# A nanobody against an ArsR family transcriptional regulator

The target is an ArsR family transcriptional regulator from Thermofilaceae: MRAGGSYSASDDIEEEFASLVPRRSQGYLRVFVFFVKKYLEDPSQAFSAYAVEKEVASVSRARPILDWLARKGYLKVVEAGPVTYYRLNTEKRIVRLILDLFKQS

The starting nanobody, numbered sequentially along its chain: QVQLVESGGGLVQAGGSLRLSCGASGTISNFLFLGWYRQASGKQRELVASIFKNGDKDYADSVKGRFTISRDNAKNTVYLQMNSLKPEDTAVYYCKATTTSGDGASSYWGQGTQVTVSS

Here is the predicted structure of the unmutated complex.
């Protein structure tokens, strides 16, 4: 890690988790952490695949990742239709623990 | 555009109850999110209770079992039933709605209603 940029504690946590994941699979982690960070900003947030693709630079095709995360219970579908919206699933215990980890002071 | 107006706040003794209402101009059945936030003096605004379009409800741990969010789509109104009120529930309560527009989402806030709980 080099000086010259601004890093938050949540970015450090994300990179520690990323070190546990093969490069080919890091998109799943990056999308999940995106939802965690957005929830901490405001729990009201829900995102379409298009919005995720615009905001998570390393992910060009978000729909398969989002559907997988929802199937595993990390996300919930808020609205299914022509555009599907996803939110963080805070009913899952591990998600609540991860939220606590990403909170700052 | 959506306009939100809160009502039902006031002064109440600890242990009492209040019901907050949030009237919306526009159809609230098209929202992704409806929620109540509160801000105590000198503190950050926090989510109290929410309902998503899929029917999911969430509550802050500090209000679980005491507060209930509900909606009436025919009246374009969201409610917060607050029971067993405590002095620490004293705050300005705000209604928030998030709706979709095109390929994005827009959020709207009410002006707030004061709730004061005396011991």
């Amino acid at each position: 890690m080099r000086a010259g940029g601004s890093y938050s504690a949540s970015d450090d946590i994300e990179e520690e988790f990323a070190s546990l994941v093969p490069r080919r699979s890091q998109g799943y982690l990056r999308v999940f952490v995106f939802f965690v960070k957005k929830y901490l900003e405001d729990p009201s947030q829900a995102f379409s695949a298009y919005a995720v693709e615009k905001e998570v630079a390393s992910v060009s095709r978000a729909r398969p990742i989002l559907d997988w995360l929802a199937r595993k219970g990390y996300l919930k579908v808020v609205e299914a239709g022509p555009v599907t919206y996803y939110r963080l699933n805070t009913e899952k215990r591990i998600v609540r623990l991860i939220l606590d980890l990403f909170k700052q002071s | 555009q959506v306009q939100l107006v809160e009502s039902g706040g006031g002064l109440v003794q600890a242990g009492g109850s209040l019901r907050l209402s949030c009237g919306a101009s526009g159809t609230i059945s098209n929202f992704l999110f409806l929620g109540w936030y509160r801000q105590a003096s000198g503190k950050q605004r926090e989510l109290v209770a929410s309902i998503f379009k899929n029917g999911d409800k969430d509550y802050a741990d500090s209000v679980k079992g005491r507060f209930t969010i509900s909606r009436d789509n025919a009246k374009n109104t969201v409610y917060l039933q607050m029971n067993s009120l405590k002095p620490e529930d004293t705050a300005v309560y705000y209604c928030k709605a998030t709706t979709t527009s095109g390929d994005g989402a827009s959020s709207y806030w009410g002006q707030g209603t004061q709730v004061t709980v005396s011991s």

All structures and binding changes described here are computed predictions, not laboratory measurements.

## CDR2 and the surrounding contacts

The first variant carries D58Y in CDR2 and K96T in CDR3, and is predicted to bind less well than the starting design. Binder Asp58 originally forms a salt bridge with target Arg87, while binder Lys96 pairs with target Asp42 and hydrogen-bonds to Ser44. Neither uncharged replacement finds a lasting partner, and the nanobody docks differently. Lost charge pairing is a plausible cause, though the edits cannot be judged separately.

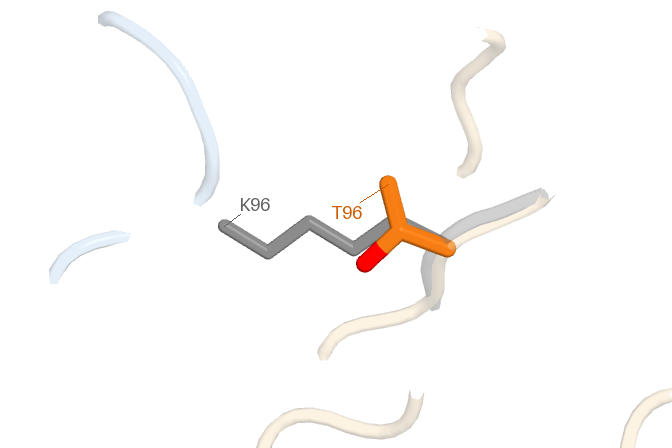
K96T with the old binder laid onto the new pose, the old side chain gray and the new one orange; target residues, blue in close-ups, are too distant to appear here. These views use one predicted model apiece and draw its polar contacts as dashes; the text counts only contacts that most of the models share.

With F52L, predicted association with the target deteriorates sharply. Binder Phe52, in CDR2, rests against target Ser44, Val78 and Arg87, spanning a loop and the neighboring strands. With leucine, no reliable binding pose emerges. Leucine is also hydrophobic, so the size and flat face of the ring probably matter.

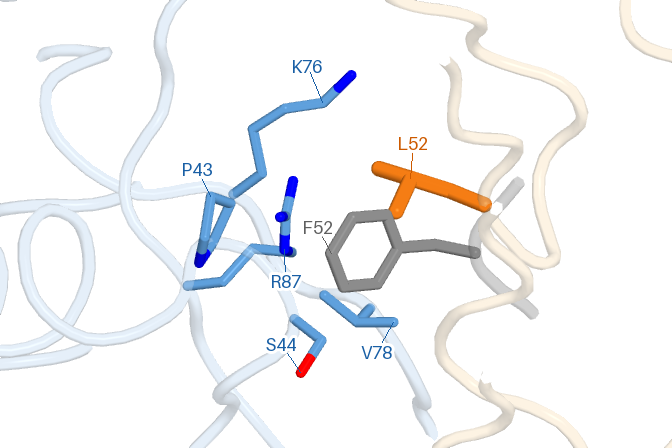
F52L beside target Pro43, Ser44, Lys76, Val78 and Arg87.

F52Y with D56S, against the starting design, gives weaker predicted binding. Binder Tyr52 keeps the ring against target Val78 and Arg87 but loses Ser44. Also in CDR2, Ser56 offers Arg87 only a hydrogen bond, where Asp56 forms salt bridges with target Lys76 and Arg87. Binder Asp58 and Lys64 also come close to like charges, target Glu91 and Arg96 respectively. Either edit could account for the decline.

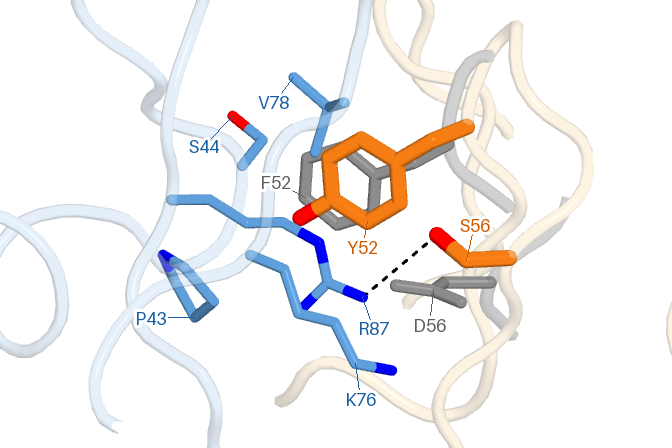
F52Y and D56S with target Pro43, Ser44, Lys76, Val78 and Arg87.

The model suggests that F52R leaves affinity far lower than before. The binder's ring contacts give way to a complex that cannot be placed with confidence. Arginine likely suits this spot poorly, since it brings a flexible, positively charged chain next to the target's hydrophobic Val78 and positive Arg87.

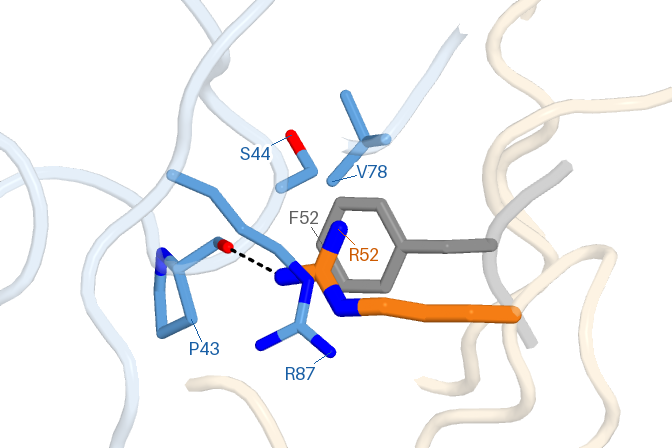
F52R among target Pro43, Ser44, Val78 and Arg87.

A variant combining L32N and F52R is expected to fall far short of the starting design. Binder Leu32, in CDR1, normally lies against target Val78, Glu79 and Tyr85, and asparagine is a more polar substitute. Again there is no dependable pose. Since F52R does this alone, the variant says little about position 32.

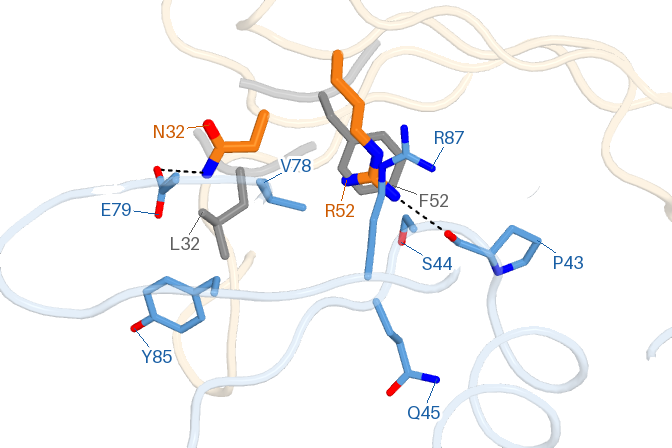
L32N and F52R with target Pro43, Ser44, Gln45, Val78, Glu79, Tyr85 and Arg87.

## CDR3 and the surface around target Tyr85

With T100V, predicted association seems to hold, and the starting design stays in place. Binder Thr100 and its valine replacement both lean on target Tyr85. They have nearly the same shape, so the threonine hydroxyl appears to contribute little.

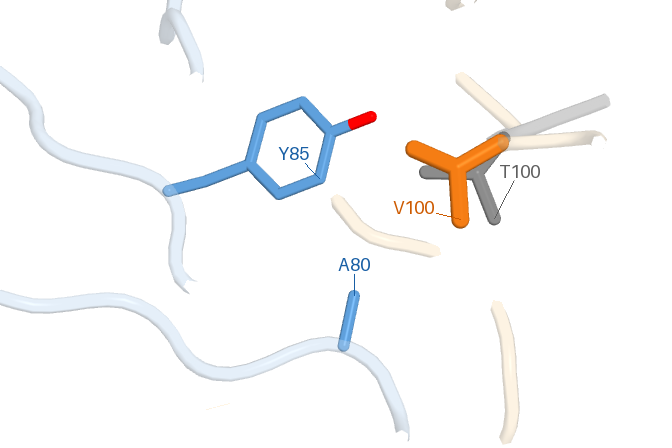
T100V next to target Ala80 and Tyr85.

T100R with G102R, against the starting design, gives stronger predicted binding. Binder Arg100 keeps the contact with target Tyr85 and adds a salt bridge to Glu79, a natural use of a long side chain with a charged tip. Arg102 only grazes target Ser48, Tyr50 and Ala51, where glycine has no stable contact. The salt bridge is the likelier explanation, though this pairing cannot prove it. Both edits are carried forward in what becomes the best design so far.

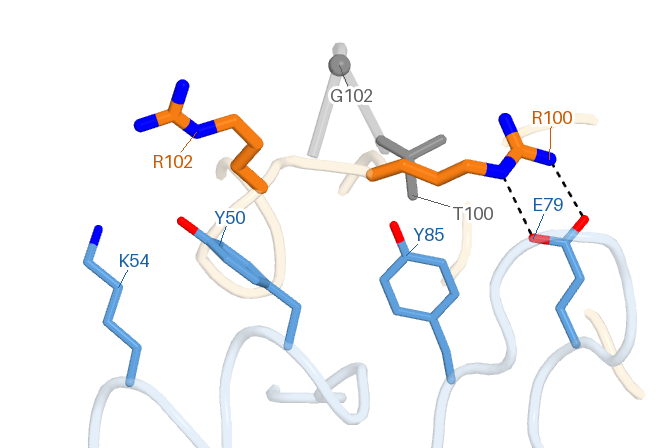
T100R and G102R with target Tyr50, Lys54, Glu79 and Tyr85.

The model suggests that A105Q raises affinity above that of the best design so far. Binder Ala105 just brushes target Ala46, whereas glutamine reaches its backbone with a hydrogen bond. An alanine side chain has no polar group to offer, but its backbone does, and the glutamine amide apparently takes advantage of this. The edit is kept.

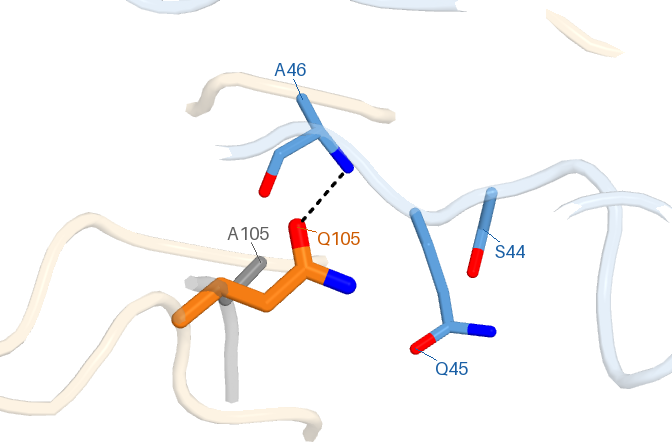
A105Q beside target Ser44, Gln45 and Ala46.

The variant carrying D56G and D103L is predicted to underperform the best design so far. Binder Asp56 gives up its salt bridges to target Lys76 and Arg87, leaving glycine in faint contact with Arg87. Binder Asp103, which in the current design pairs with Lys54 on a target helix, becomes a leucine that hardly reaches Tyr50. Each edit removes an acid from beside positive charge, so either may be costly.

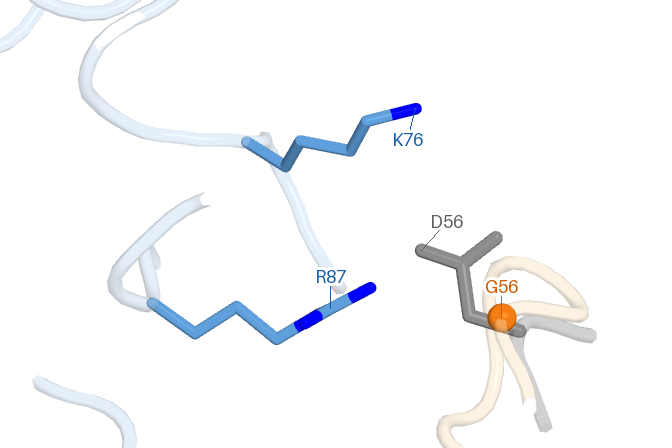
D56G near target Lys76 and Arg87.

With R100V and Q105A, modelled association deteriorates. Binder Val100 still contacts target Tyr85 but cannot pair with Glu79, and Ala105 forfeits the hydrogen bond to the Ala46 backbone. Other contacts go too, including the backbone hydrogen bond from binder Asn54 to target Val78 and the salt bridge from binder Asp103 to target Lys54. The decline fits the removal of recently gained polar contacts, without showing which matters more.

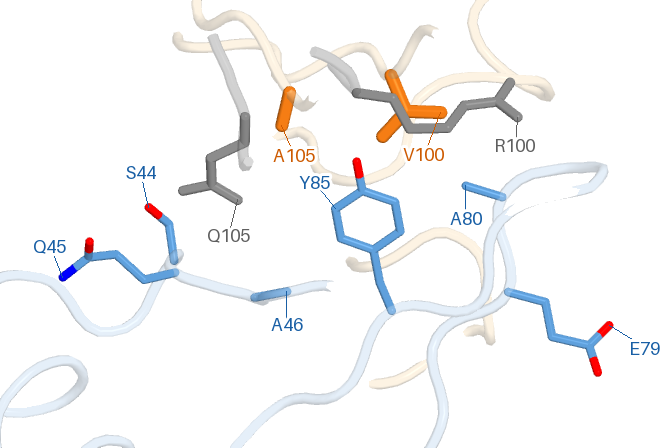
R100V and Q105A with target Ser44, Gln45, Ala46, Glu79, Ala80 and Tyr85.

R100L, against the best design so far, is weaker in the prediction. Leucine preserves contact with target Tyr85 but loses the salt bridge to Glu79. Binder Leu32 also trades target Tyr85 for Ala46, and the backbone bond between binder Asn54 and target Val78 disappears. This single edit shows that arginine itself counts in this design, probably through both its charge pairing and its effect on neighboring contacts.

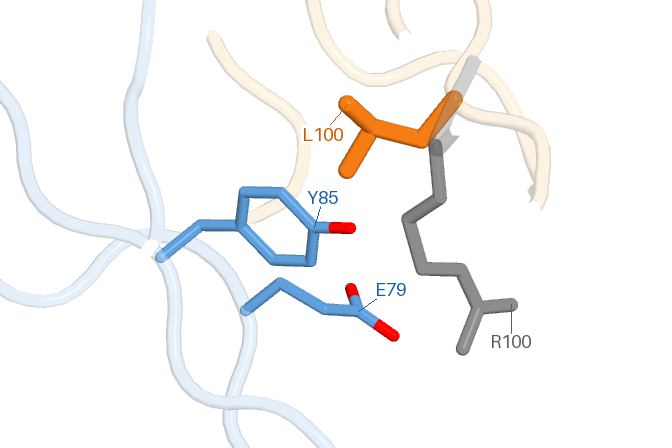
R100L beside target Glu79 and Tyr85.

## The target's Ser44 loop and adjoining strands

The model suggests that F33Y with G104S lowers affinity. In CDR1, binder Tyr33 rests on target Ser44 just as phenylalanine does. In CDR3, Gly104 hydrogen-bonds through its backbone to target Tyr85, while serine has no persistent contact. Binder Asp58 and Thr98 gain hydrogen bonds to target Thr90 and Ser44, but framework Tyr37 loses its bond to target Asp42. Glycine may allow a backbone shape that serine disfavors, although its role is not isolated.

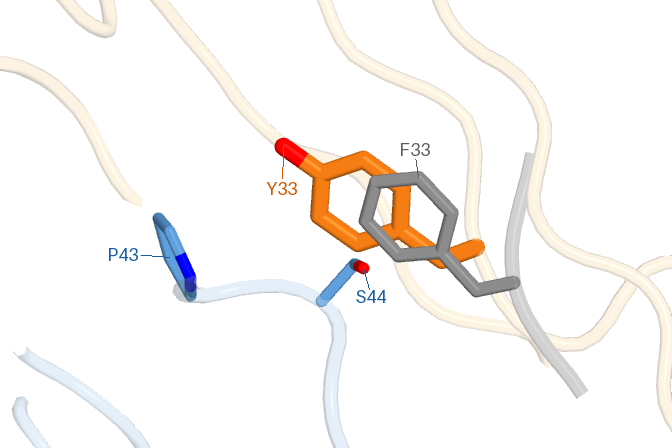
F33Y next to target Pro43 and Ser44.

The variant with D58G and T98N is predicted to outperform the best design so far. Binder Thr98, in CDR3, only skims target Ser44, whereas Asn98 hydrogen-bonds to both its side chain and its backbone. An amide can donate and accept hydrogen bonds, which suits this polar loop. Gly58 loses the salt bridge to target Arg87, so that pairing is evidently dispensable here, and Asn98 is the likelier source of the gain. Both edits are carried forward.

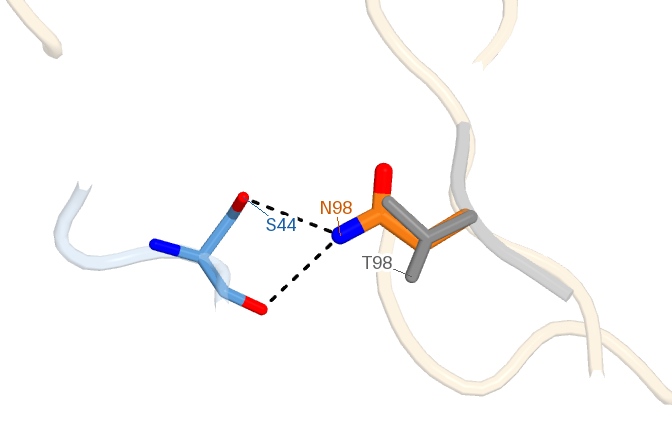
T98N beside target Ser44.

With R100Y and G104L, predicted association worsens. Binder Tyr100 lies against target Tyr85 but has no charge to offer Glu79. Leu104 loses glycine's backbone hydrogen bond to Tyr85, as serine does earlier, and the backbone link from binder Asn54 to target Val78 is again absent. Added bulk apparently fails to replace these polar contacts, though the cost cannot be divided between the edits.

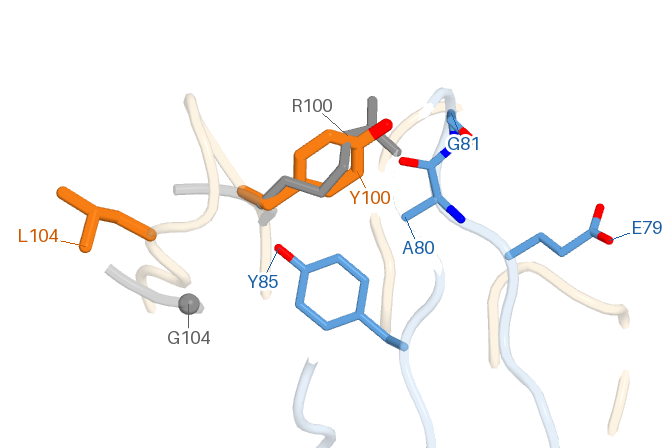
R100Y and G104L with target Glu79, Ala80, Gly81 and Tyr85.

K53Y with R100K, against the best design so far, gives roughly equivalent predicted binding and is not adopted. Binder Lys53, in CDR2, and Arg100 both lose their salt bridges to target Glu79. Tyr53 instead lies against Glu79 and Ala80, while Lys100 only lightly touches Ala80 and Tyr85. Binder Ser101 and Arg102 gain backbone hydrogen bonds to target Tyr85 and Ser48, and Arg102 settles against Tyr50. These gains may offset the losses, which include binder Asp56's pairing with target Lys76. Charge pairing at Glu79 thus seems to be only one workable arrangement.

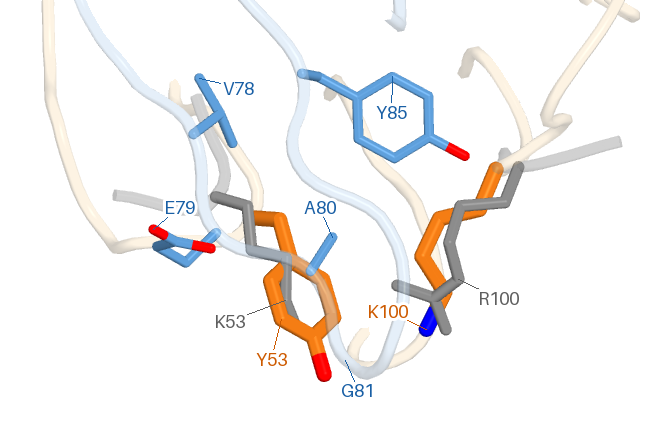
K53Y and R100K with target Val78, Glu79, Ala80, Gly81 and Tyr85.

The model suggests that F33Y with G58E leaves affinity higher than before. Binder Tyr33 keeps the ring's contact with target Ser44. Where Gly58 has no stable partner, glutamate restores the salt bridge to target Arg87 and hydrogen-bonds to Tyr39 and Thr90, plausibly helped by its longer reach than the original aspartate. Since F33Y also appears in a variant predicted to be weaker, Glu58 is the more likely contributor, though it is not tested alone. Both edits are kept.

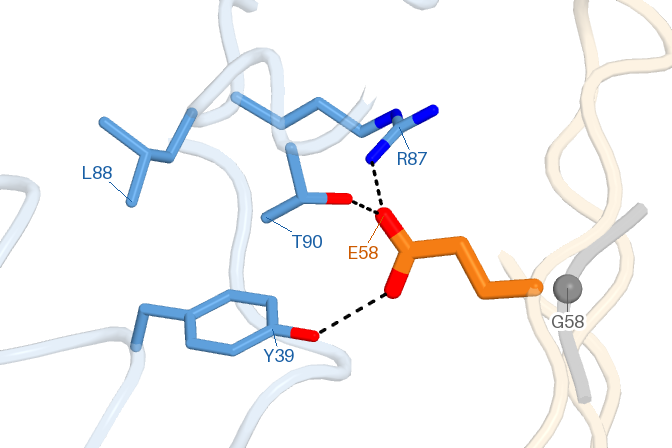
G58E with target Tyr39, Arg87, Leu88 and Thr90.

## What the target asks of a binder

This last variant is the best overall. It carries F33Y, D58E, T98N, T100R, G102R and A105Q relative to the start, has a confidently modelled interface, and is predicted to bind far better.

Its sequence is: QVQLVESGGGLVQAGGSLRLSCGASGTISNFLYLGWYRQASGKQRELVASIFKNGDKEYADSVKGRFTISRDNAKNTVYLQMNSLKPEDTAVYYCKANTRSRDGQSSYWGQGTQVTVSS

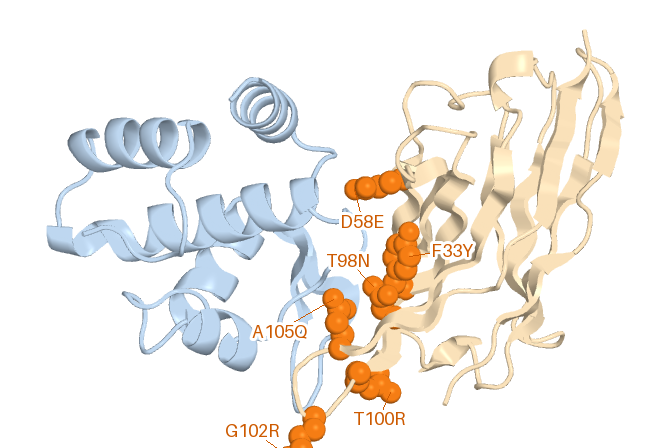
The whole final complex, with the target pale blue, the binder pale orange and side chains that differ from the start as orange spheres.

The predictions favor phenylalanine at binder position 52, against target Ser44, Val78 and Arg87. Around it they favor acids facing the target's positive charges: Asp56 toward Lys76 and Arg87, and Glu58 toward Arg87, Tyr39 and Thr90. Near target Glu79 and Tyr85 they favor binder Arg100, accompanied by Lys53 and Leu32, with Gly104 supplying a backbone hydrogen bond. Binder Asn54 holds the target's strand backbone at Val77 and Val78.

Along the target loop from Asp42 to Ala46, the preference is mainly for polar partners: binder Lys96 and Tyr37 for Asp42, and Asn98 for Ser44, with an aromatic ring at 33 alongside and Leu47 against Pro43. Glutamine at 105 improves predicted binding when introduced, although its bond to target Ala46 is not evident in the final model.

The clearest things to avoid are leucine or arginine at binder position 52, followed by leucine in place of Arg100. On the weaker evidence of paired edits, the predictions also discourage removing the charge at 56, 96 or 103, or giving position 104 a side chain.